Engineer: The target is an ACT domain-containing protein from Campylobacterales.

Target sequence: PKGRMILFKNTDVPGVIGDVGQILARHHVNIADFRLGRDKSGLALAVIIVDNDVSDIVLRELDALEASIFVKYVIL

Starting nanobody, numbered sequentially along the chain: QVQLVETGGGLVQPGGSLRLSCTASGFTLGDYLVTWYRQAPGKQRELVAVIARDGSMMNYTDSVRGRFTISRDNTKNMVYLQMNSLKPEDTAVYYCNVHKLNSWGQGTQVTVSS

The predicted pose of the binder on its target:
């Protein structure tokens, strides 16, 4: 695959990015690149490039975060 | 039925203050992160402020930081938006929202008129 990417839309309450890091670390997923942007309404979108495959369990844990709006996993 | 209700809007002069309230029926608001949005005429709805479910962490859009304060009283099932130093550009319909439930109120109008 050309790249593994997690798209994480969230409300940017302080601590949410730390929570993402903890979840990924617990599941041994290494972050290669991390970019934050804003959508047109001001919500945060994190684009997280990872070195490891991401299981459905990881995606469900990310989606369960209170600040999460959606999680999408894309392999290009 | 899950419902959110905003109150406290009105007409105020620049430099004035208003306190908006958000309450819920059909669910416990204290279980959820709550977001305030606003929509001005001819503009897209924009995020204003967010508060974690336990009230421990908040964030604000830059244009309101230092002037608006989001807070909550979970014993009263309420979230508040205290708006100080109001400016004409704050004129909008203000909505509270719970994203996890895709739940929105009907909004409360805030008009800041010089």
């Amino acid at each position: 695959p050309k790249g593994r990417m997690i798209l994480f839309k969230n409300t940017d309450v302080p601590g949410v990015i730390g929570d993402v890091g903890q979840i990924l670390a617990r599941h041994h997923v290494n972050i290669a690149d991390f970019r934050l942007g804003r959508d047109k309404s001001g919500l945060a979108l994190a684009v997280i490039i990872v070195d490891n495959d991401v299981s459905d369990i990881v995606l469900r844990e990310l989606d369960a975060l209170e600040a999460s709006i959606f999680v999408k996993y894309v392999i290009l | 039925q899950v419902q959110l209700v905003e109150t406290g809007g009105g007409l105020v002069q620049p430099g004035g203050s208003l306190r908006l309230s958000c309450t819920a029926s059909g669910f416990t608001l204290g279980d959820y992160l709550v977001t305030w949005y606003r929509q001005a005429p001819g503009k897209q709805r924009e995020l204003v402020a967010v508060i974690a479910r336990d009230g421990s962490m908040m964030n604000y859009t830059d244009s309101v930081r230092g002037r608006f304060t989001i807070s909550r009283d979970n014993t009263k099932n309420m979230v508040y938006l205290q708006m100080n130093s109001l400016k004409p550009e704050d004129t909008a319909v203000y909505y509270c929202n719970v994203h996890k439930l895709n739940s929105w109120g009907q909004g409360t109008q805030v008009t800041v008129s010089s």

Analyst: Every structure here, and every gain, loss or lack of change, is a computational estimate rather than a measurement.

Engineer: What does N59D do, in the binder's CDR2?

Analyst: It is predicted to impair binding severely. Asn59 hydrogen-bonds to the backbone of the target's Asp12, whereas the mutant cannot be placed on the target with confidence. Aspartate is similar in size, but it lacks the amide's hydrogen-bond donor and would bring a negative charge near an acidic residue. Either could explain the loss.

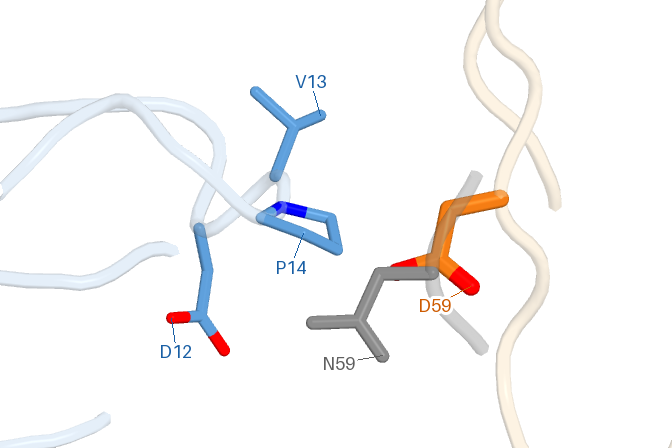
N59D beside target Asp12, Val13 and Pro14, with the old side chain gray, the new one orange and target residues blue. Here and below, any dashes link polar atoms that lie close in one sampled model; the text goes by what most predictions agree on, which may be fewer bonds.

Engineer: How about L33V, in CDR1?

Analyst: That mutant scores far below the reference, which is still the starting design. The binder's Leu33 rests against target Thr11, Val13, Glu66 and Ala67, and with valine no reliable binding arrangement emerges. Valine is also hydrophobic, but is probably too short to fill the same space.

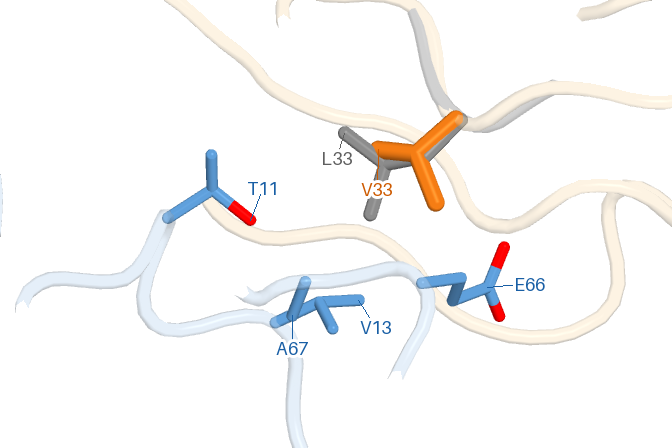
L33V laid onto the reference pose, with target Thr11, Val13, Glu66 and Ala67.

Engineer: What happens with A52R, in CDR2?

Analyst: It underperforms in silico. Ala52 only grazes target Val13 and Glu66. Arginine hydrogen-bonds to the backbone of target Pro14 and lies against Glu66, forming a salt bridge. Elsewhere, binder Tyr37 gains packing and a hydrogen bond with target Ser41, and binder His99 meets target Leu43.

However, binder Gln44 leaves target Lys40, and binder Leu47 and Asn59 lose their hydrogen bonds to target Ser41 and Asp12, respectively. Accommodating arginine seems to shift the interface at a cost the new contacts do not repay.

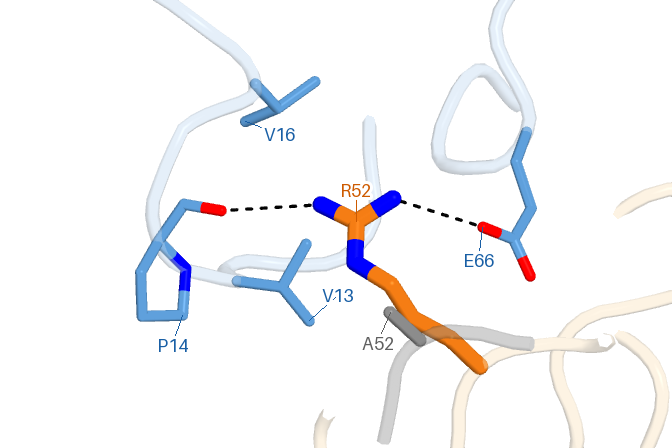
A52R with target Val13, Pro14, Val16 and Glu66.

Engineer: And V50G, in the same CDR?

Analyst: The calculation disfavors it. Val50 lightly touches target Thr11 and Val13, while glycine makes no lasting contact. Binder Asn59 also moves its hydrogen bond from the backbone of target Asp12 to that of Thr11 and settles against Val13. Valine may be filling space or steadying the local backbone, which flexible glycine does poorly.

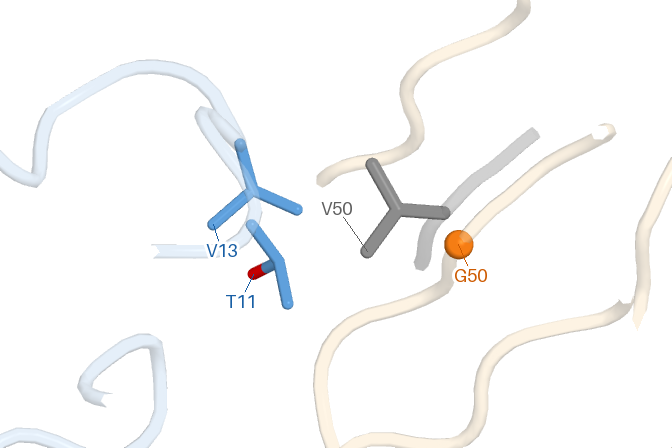
V50G with target Thr11 and Val13.

Engineer: How does L33R fare in CDR1?

Analyst: It is expected to reduce affinity sharply. Leucine's fit against target Thr11, Val13, Glu66 and Ala67 gives way to a complex too uncertain to interpret. Arginine could in principle pair with Glu66, but a long, charged side chain apparently suits this largely nonpolar contact poorly.

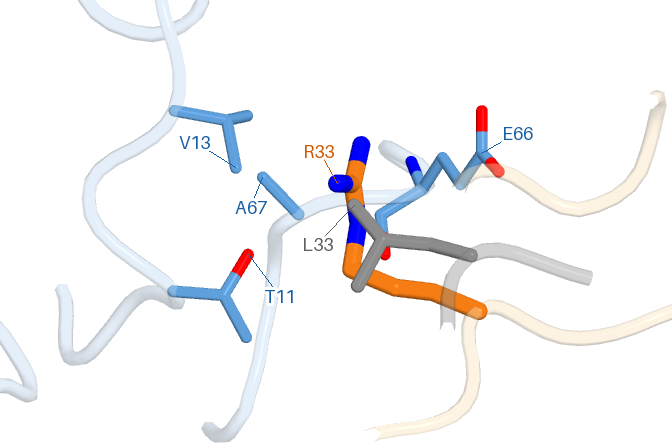
L33R among target Thr11, Val13, Glu66 and Ala67.

Engineer: What about T35M, also in CDR1?

Analyst: This mutant falls far below the reference in predicted score. Thr35 just brushes target Thr11, and methionine adds only glancing contact with Leu43 and Ile69. Binder Val50 gains packing against target Thr11, and binder His99 a hydrogen bond to the backbone of target Ile69, but binder Leu33 loses target Val13 and Ala67. The larger side chain may disturb how that nearby leucine sits.

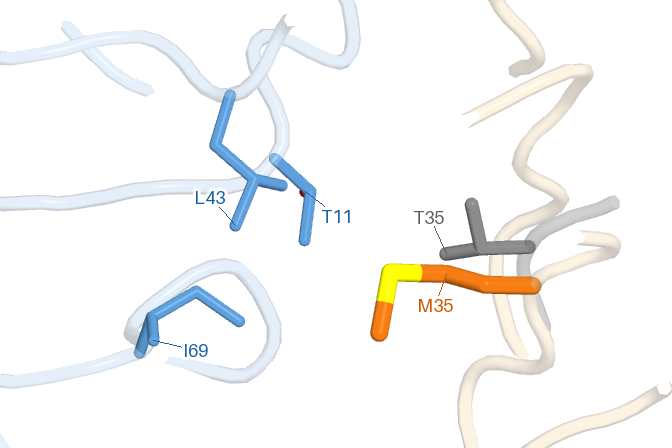
T35M with target Thr11, Leu43 and Ile69.

Engineer: What is the result for R53L, in CDR2?

Analyst: It is strongly disfavored by the calculation. Arg53 engages target Glu66 through a backbone hydrogen bond, packing and a salt bridge. Leucine keeps the hydrogen bond and packing but cannot pair charges. That suggests a positive or polar side chain is useful beside this glutamate, though it does not show that the salt bridge itself is essential.

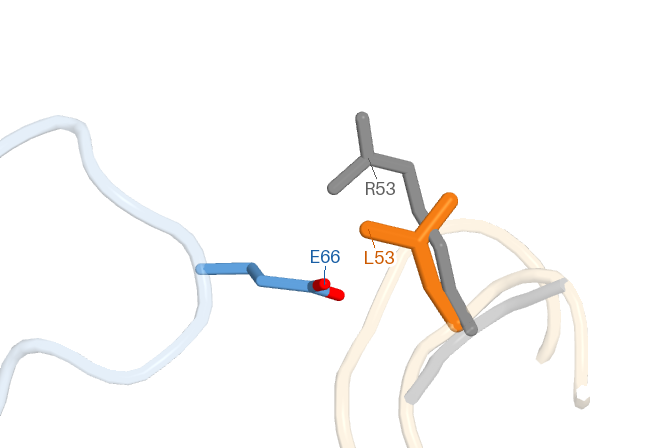
R53L beside target Glu66.

Engineer: How does A52T compare, one position earlier?

Analyst: It is predicted to improve binding, and the mutant becomes the reference. Where alanine hardly reaches target Val13 and Glu66, threonine sits against both, so a modest increase in size plausibly fills a gap without the rearrangement seen with arginine. Binder Arg53 loses its salt bridge to Glu66, so that pairing appears dispensable, at least here.

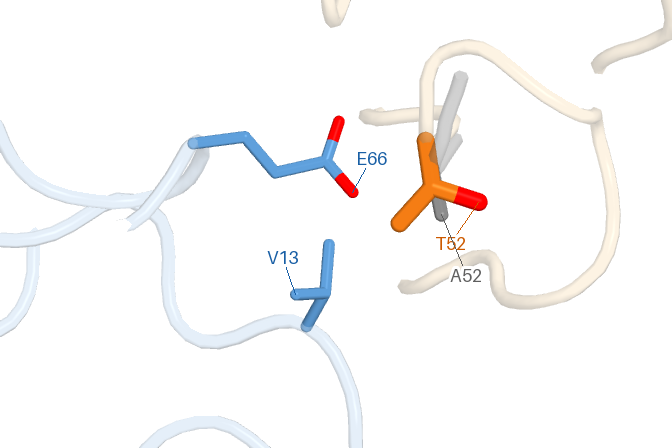
A52T with target Val13 and Glu66.

Engineer: With Thr52 carried forward, what does L33K do in CDR1?

Analyst: It underperforms badly in silico. In this reference, Leu33 lies against target Thr11, Glu66 and Ala67, but the lysine mutant finds no dependable pose. As with arginine, the likely problem is the cost of partly burying a charge where leucine offers plain hydrocarbon.

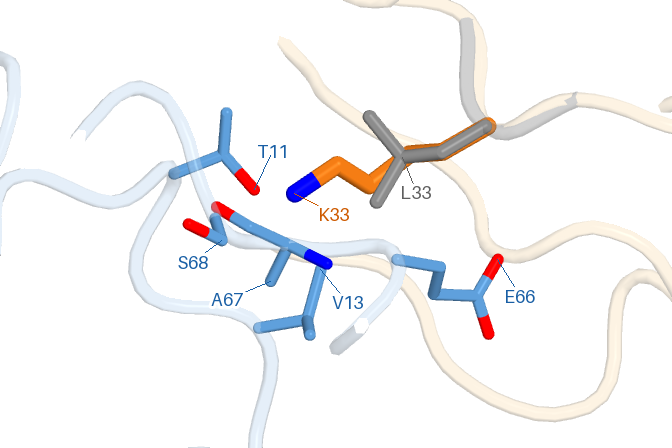
L33K laid onto the reference pose, with target Thr11, Val13, Glu66, Ala67 and Ser68.

Engineer: And L33H?

Analyst: A large drop in affinity is expected. Leucine's contacts with target Thr11, Glu66 and Ala67 have no clear replacement, because the mutant's placement is uncertain. Histidine is mostly uncharged, so its polarity and flat ring are the more likely mismatch.

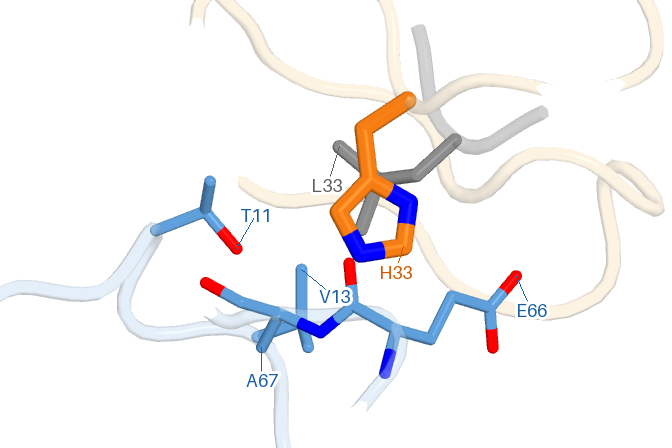
L33H with target Thr11, Val13, Glu66 and Ala67.

Engineer: What does L33Y give?

Analyst: It scores far below the reference, and no convincing complex forms in the prediction. Tyrosine has ample surface for packing, but its rigid ring and hydroxyl may not fit where leucine meets target Thr11, Glu66 and Ala67.

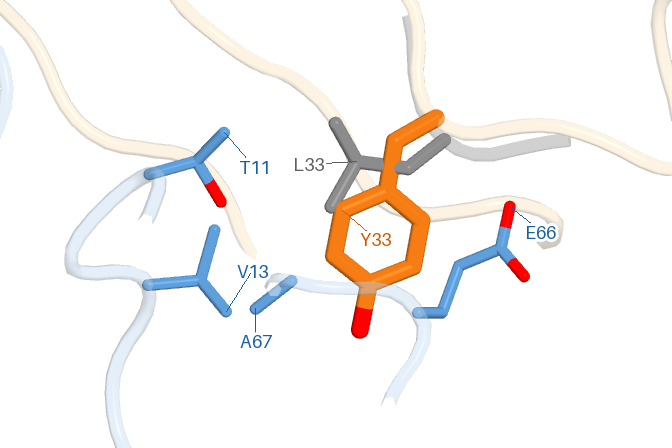
L33Y beside target Thr11, Val13, Glu66 and Ala67.

Engineer: What about M58T, in CDR2?

Analyst: Predicted binding is essentially unchanged, and the reference keeps Met58. Both methionine and threonine merely skim target Pro14. The position seems to contribute little to the interface, which would explain why a smaller, more polar side chain makes so little difference.

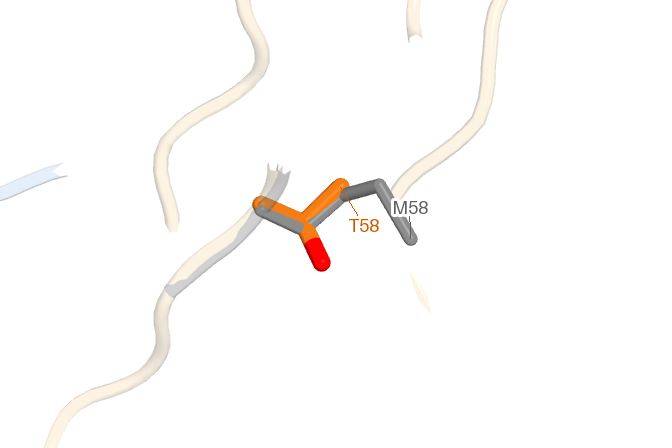
Close-up of M58T, with no target residue near enough to be drawn.

Engineer: How does K100P turn out, in CDR3?

Analyst: It is predicted to impair binding greatly. Lys100 hydrogen-bonds to the backbone of target Asp63, Leu65 and Ser68 and leans on Glu66, where a helix runs into a loop. The proline mutant has no trustworthy pose. Lysine's ammonium group suits the carbonyl oxygens exposed at a helix end, whereas proline cannot donate hydrogen bonds and may also distort CDR3.

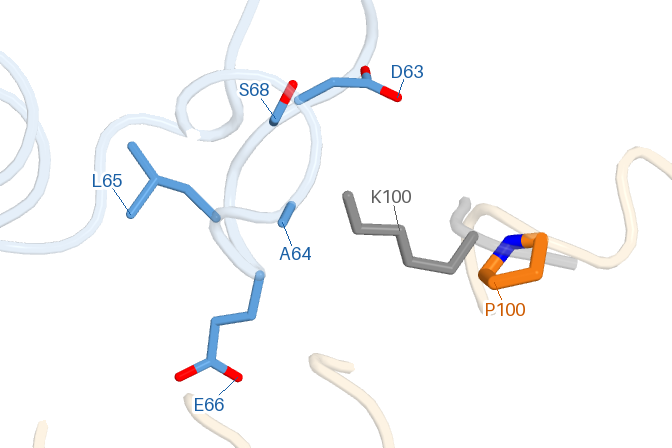
K100P laid onto the reference pose, with target Asp63, Ala64, Leu65, Glu66 and Ser68.

Engineer: What comes of T35R, in CDR1?

Analyst: The calculation disfavors it heavily. Threonine has only a faint contact with target Thr11, and with arginine the binder's position is unresolved. Taken with the methionine result, this suggests there is little room here for a long side chain.

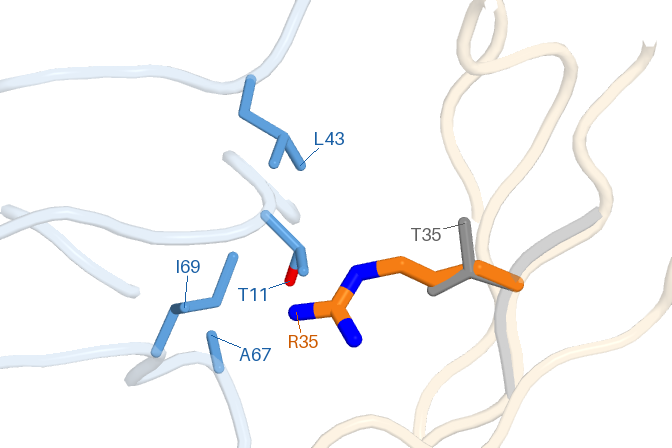
T35R laid onto the reference pose, with target Thr11, Leu43, Ala67 and Ile69.

Engineer: And L33I, which swaps leucine for its isomer?

Analyst: It underperforms in silico by a wide margin. Leucine contacts target Thr11, Glu66 and Ala67, while isoleucine keeps Ala67 and trades the others for Val13. Binder Arg53 regains its salt bridge with Glu66, without rescuing the mutant. Since size and hydrophobicity hardly change, the position of the side chain's branch probably matters, as it may for valine.

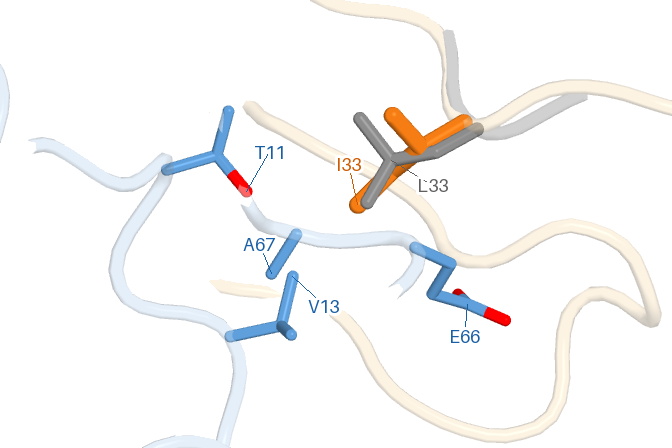
L33I with target Thr11, Val13, Glu66 and Ala67.

Engineer: How does L33F do?

Analyst: It is expected to reduce affinity drastically. No credible pose replaces the one in which leucine nestles against target Thr11, Glu66 and Ala67. Phenylalanine lacks tyrosine's hydroxyl and still fares poorly, which points to the ring's bulk and shape as the difficulty.

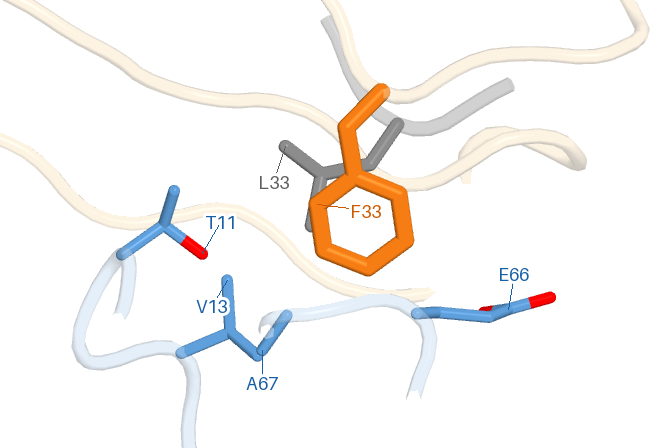
L33F among target Thr11, Val13, Glu66 and Ala67.

Engineer: What does N59R do, in CDR2?

Analyst: It scores above the reference and is kept. Asparagine's hydrogen bond to the backbone of target Asp12 is replaced by arginine's bonds to the backbone of Thr11 and Gly42. The longer side chain also lies along target Asp12, Val13 and Arg38, and binder Val50 gains packing against Thr11. Arg38 puts a like charge nearby, but bridging these target loops apparently outweighs any repulsion.

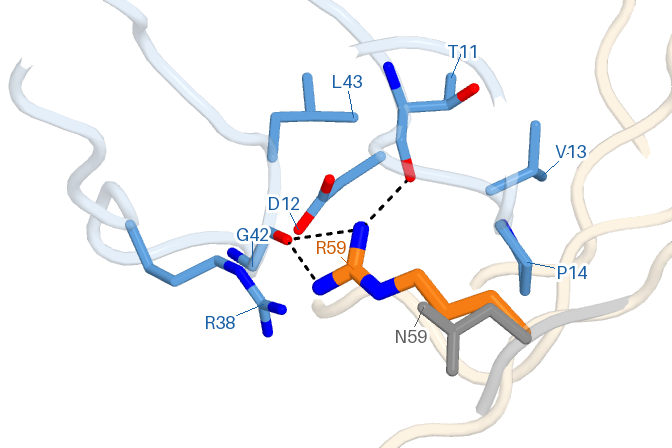
N59R with target Thr11, Asp12, Val13, Pro14, Arg38, Gly42 and Leu43.

Engineer: Which design is best overall?

Analyst: The one carrying A52T and N59R, which outperforms the starting design in silico and has a confidently predicted interface.

Its sequence: QVQLVETGGGLVQPGGSLRLSCTASGFTLGDYLVTWYRQAPGKQRELVAVITRDGSMMRYTDSVRGRFTISRDNTKNMVYLQMNSLKPEDTAVYYCNVHKLNSWGQGTQVTVSS

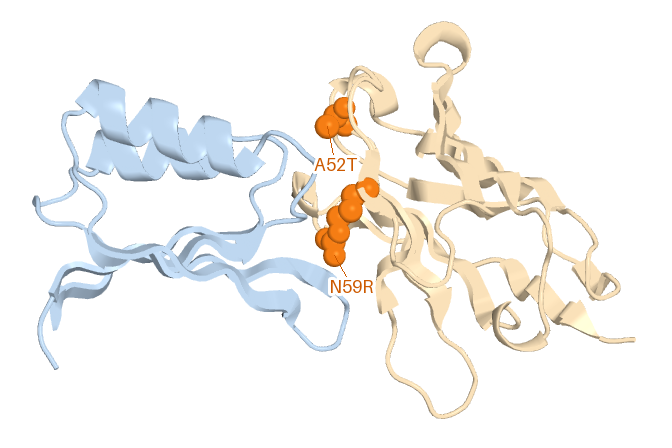
The whole final complex, with the target pale blue, the binder pale orange and the side chains changed by A52T and N59R as orange spheres.

Engineer: So what does this target want from a binder?

Analyst: The predictions favor closely fitted packing against the target's Thr11, Val13, Glu66 and Ala67. On the binder, that means leucine at position 33, supported by valine at 50 and a modestly sized threonine at 52.

They also favor long, positive side chains that reach the target's backbone: Arg59 for target Thr11 and Gly42, and Lys100 for target Asp63, Leu65 and Ser68. Beside target Glu66, arginine is preferred to leucine at binder position 53. Binder Gln44, Leu47, Met57 and His99 complete the modelled interface at target Lys40, Ser41, Pro14 and Ile69, respectively, though their preferences are untested.

The calculations disfavor shorter, differently branched, aromatic or positively charged replacements for Leu33, as well as long side chains at 35, glycine at 50, arginine at 52, aspartate at 59 and proline at 100. Position 58 tolerates threonine. Overall, they favor added contacts that leave the surrounding packing and backbone hydrogen bonds largely in place.